# Nanobody design review: Flavobacterium single-stranded DNA-binding protein

The target is the single-stranded DNA-binding protein from Flavobacterium.

Target sequence: MEIIGRLTADSTVKTIGENRQVLNFSIAMNDSYKPKDGEKKEVTTYVDCSFWRDAKRAQWLKKGAMVQLTGRIGLNAYIDREGNAVARLTFHVNEINILVFAKKEGQPIAVREGMNFVPDVSELPTEDLPF

Starting nanobody, numbered sequentially rather than by an antibody scheme: QVQLQESGGGLVQPGGSLRLSCAASGSIDSLSNVGWYRQPPGKQREWVATITSSGRPFYADSVKGRFAISRDNAKNTVYLQMNDLKPEDTAVYYCNAMTYDYASWGQGTQVTVSS

However plausible they look, all structures and binding effects here are computed, not measured.

## 1. N33D and T50N

Together, N33D in CDR1 and T50N in CDR2 are predicted to diminish binding sharply. In the parent, which is the starting nanobody, Asn33 hydrogen-bonds to target Asn97 and the backbone of target Ile98, while Thr50 bonds to the backbone of target Leu99. The mutant cannot be placed reliably. Aspartate lacks the amide donor of asparagine, and asparagine reaches differently from threonine, so either mutation could upset the bonding along this target strand.

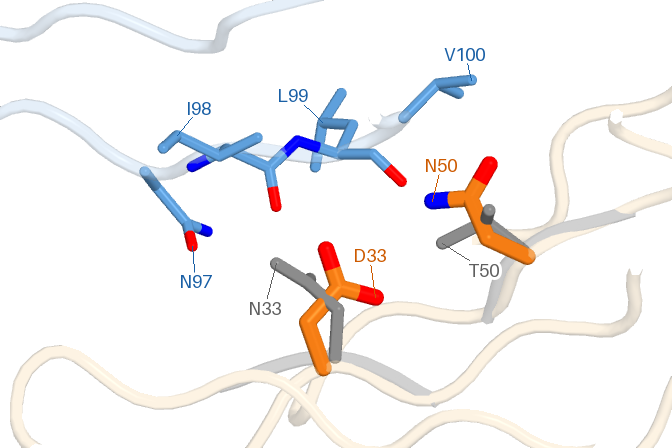
N33D and T50N laid onto the parent's pose beside target Asn97, Ile98 and Leu99, with old side chains gray, new ones orange and target residues blue. These views use one predicted model apiece and draw its polar contacts as dashes; the description keeps to bonds found in a majority of the models.

## 2. N33F

With N33F alone, predicted affinity is far lower. The binder gives up the amide that bonds to target Asn97 and Ile98, and no dependable binding arrangement emerges. A bulky ring with no hydrogen-bonding groups probably fits poorly this close to the target's backbone.

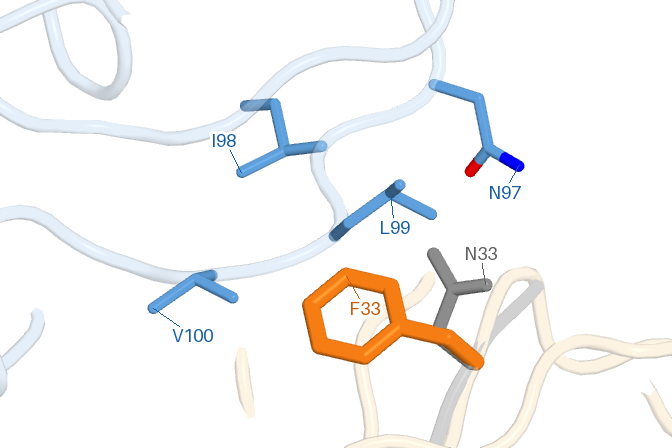
N33F laid onto the parent's pose near target Asn97, Ile98 and Leu99.

## 3. Y100E and A103L

The CDR3 pair Y100E and A103L is predicted to boost binding greatly. Binder Tyr100 rests against target Arg57 in the parent, whereas Glu100 finds no lasting partner. Binder Ala103 reaches only target Phe101, but Leu103 spans Trp60, Phe101 and Glu105, and binder Met98 now meets Trp60 too.

Fuller hydrophobic coverage of the two target aromatics is a likely explanation, although neither mutation is tested alone. This mutant becomes the parent.

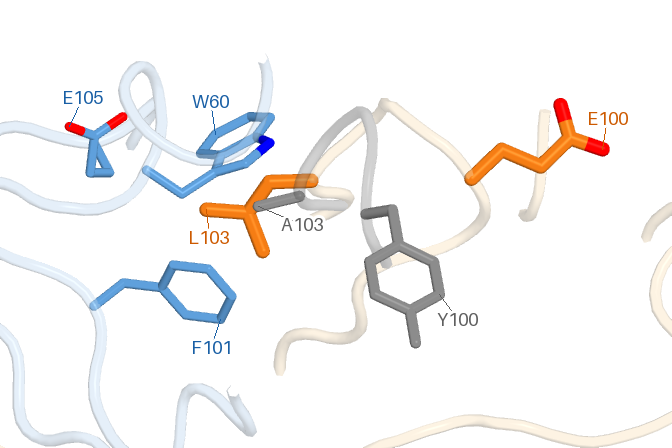
Y100E and A103L with target Trp60, Phe101 and Glu105, the old binder laid onto the new pose.

## 4. R56S and F58S

Predicted binding is much weaker when CDR2 carries R56S and F58S. The parent's Arg56 forms a salt bridge with target Glu2, and its Phe58 covers target Ile4 and Leu99. Serine supplies neither the charge nor the nonpolar surface, and the mutant's position on the target becomes uncertain. The cost cannot be divided between the two mutations.

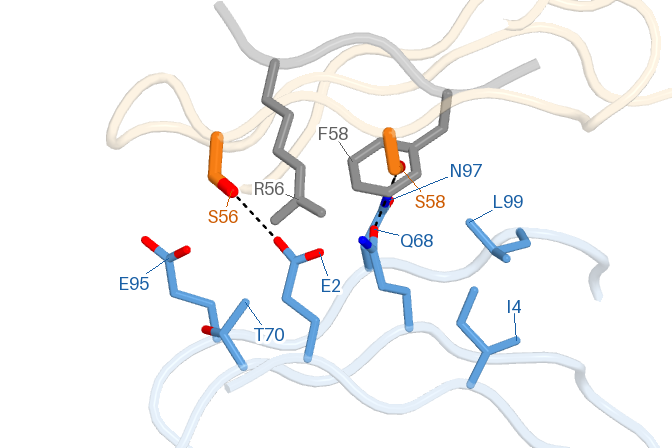
R56S and F58S near target Glu2, Ile4 and Leu99.

## 5. M98Y

M98Y in CDR3 leaves predicted affinity essentially unchanged. Binder Met98 lies against target Trp60 and Phe101; tyrosine keeps both and adds target Ile98 as the nanobody shifts. The site evidently has room for a ring, but the added contact brings no net gain, so the parent keeps methionine.

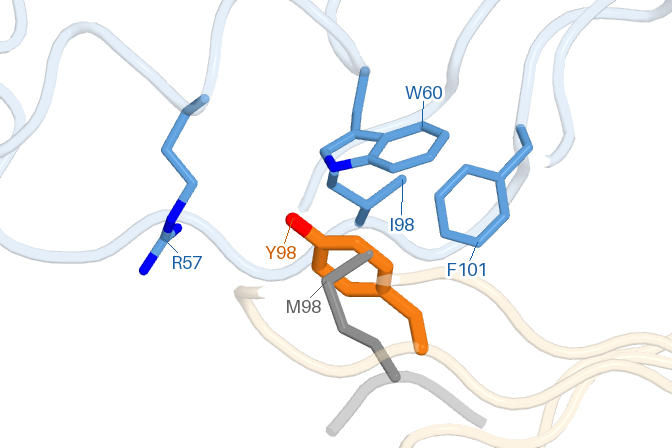
M98Y among target Trp60, Ile98 and Phe101.

## 6. F58E

On its own, F58E is predicted to destabilize the complex severely. It replaces the binder ring that covers target Ile4 and Leu99 with a carboxylate, and no trustworthy docking results. Burying a charge against two aliphatic side chains is generally costly. Binder Arg56 is still present, so changing position 58 is enough for a large loss.

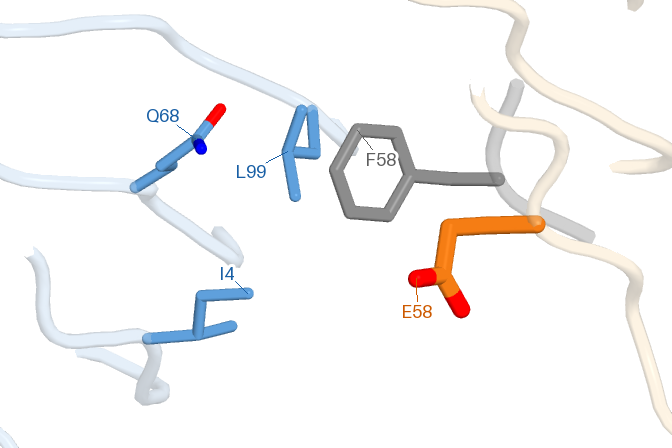
F58E beside target Ile4, Gln68 and Leu99.

## 7. F58Q

For F58Q, predicted affinity is again far lower than the parent's. Binder Phe58 no longer covers target Ile4 and Leu99, and the mutant has no well-defined placement. Glutamine is neutral, so charge alone cannot account for the losses here. The serine, glutamate and glutamine mutants together suggest that this patch needs a sizeable hydrophobic partner.

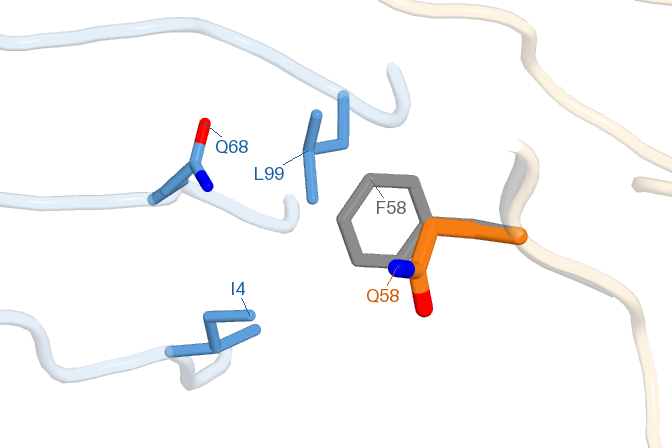
F58Q laid onto the parent's pose beside target Ile4, Gln68 and Leu99.

## 8. N96Q and L103D

Combining N96Q and L103D in CDR3 gives weaker predicted binding. Binder Asn96 only grazes target Phe101, and Gln96 makes no persistent contact. Binder Asp103 trades leucine's contacts with target Trp60, Phe101 and Glu105 for a salt bridge to Lys104, and the nanobody moves. An exposed ion pair may be poor compensation for uncovering aromatic surface, though N96Q could also contribute.

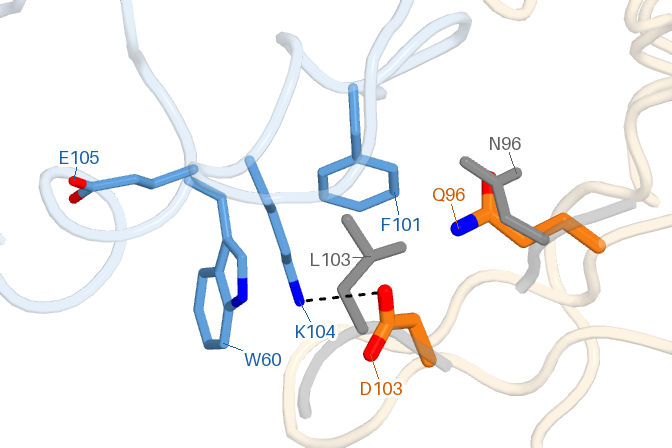
N96Q and L103D with target Trp60, Phe101, Lys104 and Glu105.

## 9. M98F

M98F is predicted to stabilize the complex. Binder Phe98 keeps methionine's contacts with target Trp60 and Phe101 and also reaches target Ile98. Tyrosine touches the same three residues without a gain, so the extra contact cannot be the whole explanation. Its hydroxyl may be awkward in this nonpolar cluster, which would fit the shift seen with tyrosine but not phenylalanine. M98F is carried forward.

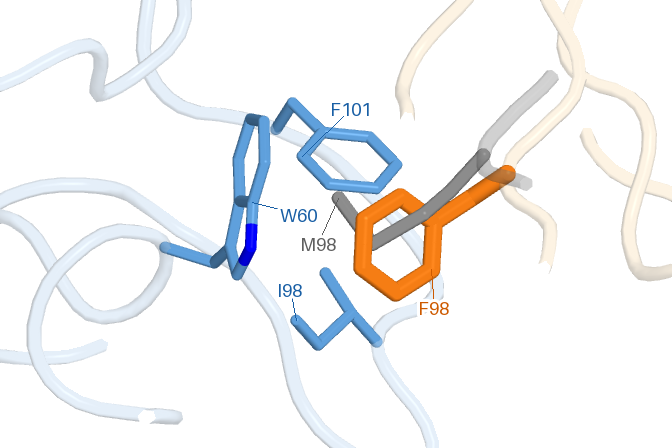
M98F against target Trp60, Ile98 and Phe101.

## 10. T52L and Y102E

With T52L in CDR2 and Y102E in CDR3, predicted affinity is higher. Binder Thr52 just brushes target Asn97 and Leu99, while Leu52 sits firmly against Asn97. Binder position 102 has no lasting target contact as either residue.

The nanobody settles differently: its framework Trp47 gains a hydrogen bond to the backbone of target Leu99, and its Asp101 backbone gains one to target Trp60. Binder Asn33 loses its bond to target Ile98. The benefit may come from this overall reseating and cannot be assigned to one mutation. Both enter the parent.

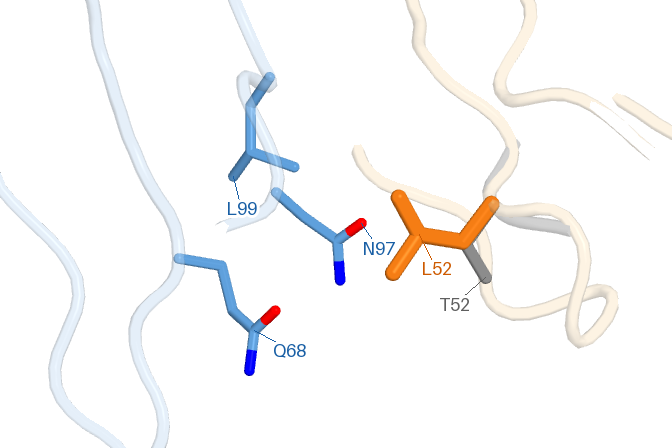
T52L near target Gln68, Asn97 and Leu99, the old binder laid onto the new pose.

## 11. N96Y

N96Y is predicted to diminish binding. Where binder Asn96 makes only glancing contact with target Phe101, tyrosine presses against it, and the pose changes. The new contact does not itself explain the loss. A large ring here may displace a CDR3 that already fits well.

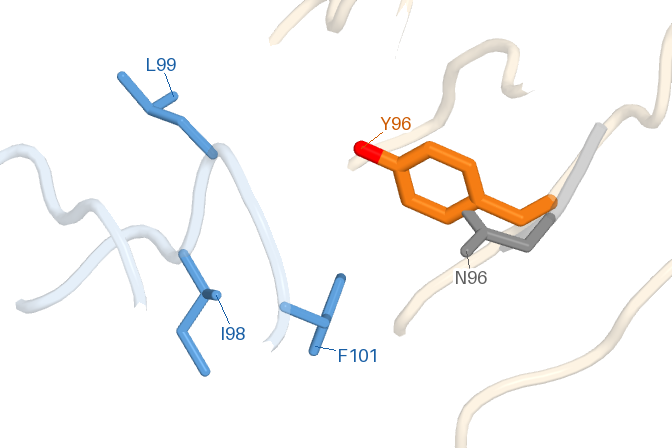
N96Y near target Ile98, Leu99 and Phe101, the old binder laid onto the new pose.

## 12. D29S

Predicted binding is about the same after D29S in CDR1. Neither aspartate nor serine at this binder position engages the target consistently, though the pose moves. The charge appears to matter little, and the parent keeps Asp29.

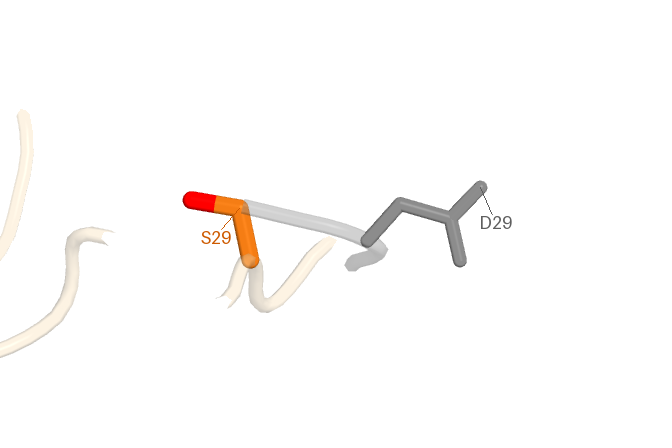
D29S, with the old binder laid onto the new pose and no target residue close enough to draw.

## 13. F98L

F98L makes no appreciable difference to predicted affinity. Binder Leu98 retains target Trp60 and Phe101 but no longer reaches target Ile98. As the nanobody shifts, its Asn96 closes on Phe101, while its Asp101 loses a salt bridge to target Arg57 and the backbone bond to Trp60.

In this parent, then, position 98 seems to need hydrophobic bulk more than a ring specifically, and the lost polar contacts appear dispensable or compensated. Phe98 stays.

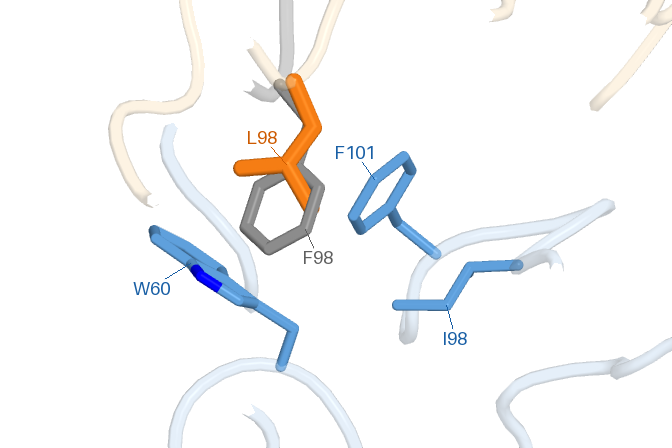
F98L among target Trp60, Ile98 and Phe101.

## 14. N33Q and R56K

The conservative pair N33Q and R56K is predicted to destabilize the complex. Binder Gln33 bonds to the backbone of target Ile98 instead of to Asn97, binder Lys56 preserves the salt bridge with target Glu2, and the pose shifts. Each position still has a polar partner, so the contacts offer no clear cause. Glutamine's extra length or lysine's different bonding geometry could be responsible.

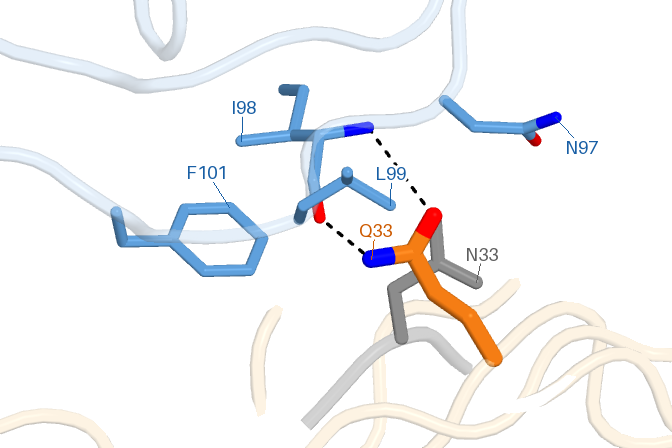
N33Q beside target Asn97, Ile98, Leu99 and Phe101.

## 15. L52E

Predicted affinity is lower with L52E. Binder Leu52 lies against target Asn97, whereas glutamate hydrogen-bonds to target Gln68 and contacts Leu99. The nanobody moves, regaining the bond from its Asn33 to target Ile98 but losing those from its Trp47 to target Leu99 and its Asp101 to target Trp60.

This reverses the hydrogen-bond changes of mutant 10 with binder Glu102 still in place. It suggests that leucine helps set the more favorable seating, and that a carboxylate here does not repay the cost of shedding water.

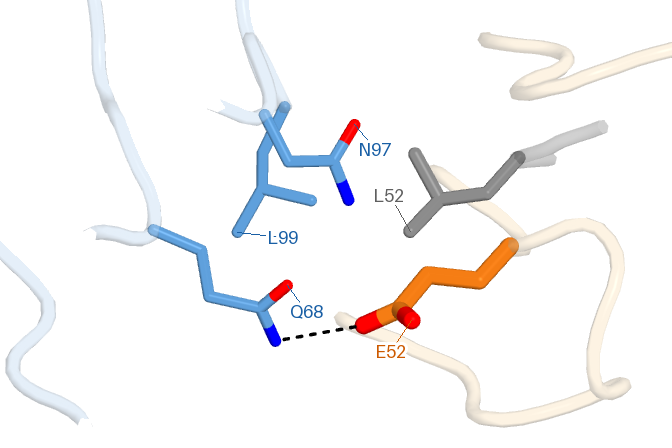
L52E near target Gln68, Asn97 and Leu99.

## 16. S32K and N33T

S32K with N33T in CDR1 leaves predicted binding roughly level. Binder Ser32 has no regular partner, but Lys32 lies along target Asn97 and hydrogen-bonds to it, while approaching the like charge of target Arg57. Binder Thr33 gives up asparagine's bond to Asn97 and only skims target Ile98 and Phe101.

In the shifted pose, binder Asp101 loses its bonds to target Arg57 and Trp60 but also escapes the nearby negative charge of target Asp54. Gains and losses may cancel, with Lys32 perhaps taking over the role of Asn33. The parent is retained.

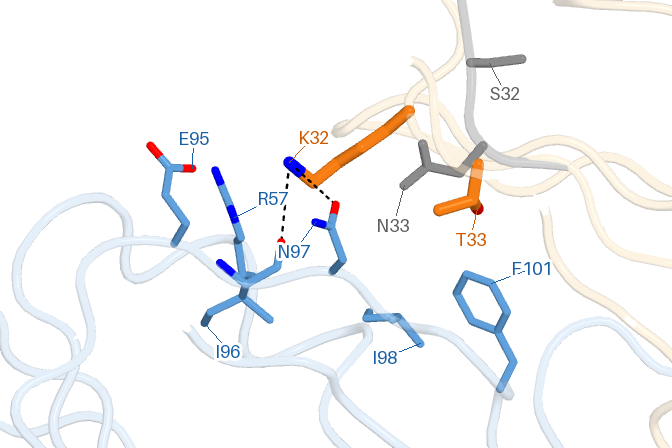
S32K and N33T near target Arg57, Asn97, Ile98 and Phe101, the old binder laid onto the new pose.

## The final design

The best design is mutant 10, which carries T52L, M98F, Y100E, Y102E and A103L. Its predicted binding is far stronger than the starting nanobody's, and its interface is modelled with confidence.

Final sequence: QVQLQESGGGLVQPGGSLRLSCAASGSIDSLSNVGWYRQPPGKQREWVATILSSGRPFYADSVKGRFAISRDNAKNTVYLQMNDLKPEDTAVYYCNAFTEDELSWGQGTQVTVSS

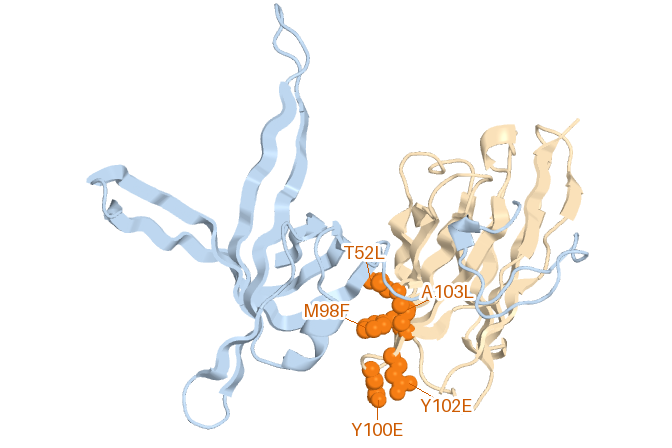
The final complex, with the target pale blue, the binder pale orange and side chains that differ from the start as orange spheres.

## What this target wants from a binder

The predictions favor hydrophobic cover at two places. Target Trp60 and Phe101 suit leucine at binder position 103 and phenylalanine at 98, where leucine also serves in the final background. The patch around target Leu99 favors phenylalanine at binder position 58, and every polar replacement tried there comes with a large predicted loss.

Along the target strand from Asn97 to Val100, the favored arrangement has a compact polar residue at binder position 33, leucine at 52, and backbone hydrogen bonds to Leu99 from binder Thr50 and Trp47. Binder Arg56 pairs with target Glu2, although its contribution is never isolated. In the final model, binder framework residues Tyr37 and Gln44 add hydrogen bonds to the backbone of target Phe101 and to target Lys103, respectively, but neither is varied.

The predictions argue against bulky rings at binder positions 33 and 96, against glutamate at 52 or 58, and, less directly, against aspartate at 103. A new salt bridge or hydrogen bond is not in itself a sign of progress: here, the mutants that exchange a well-placed hydrophobic side chain for one have weaker predicted binding.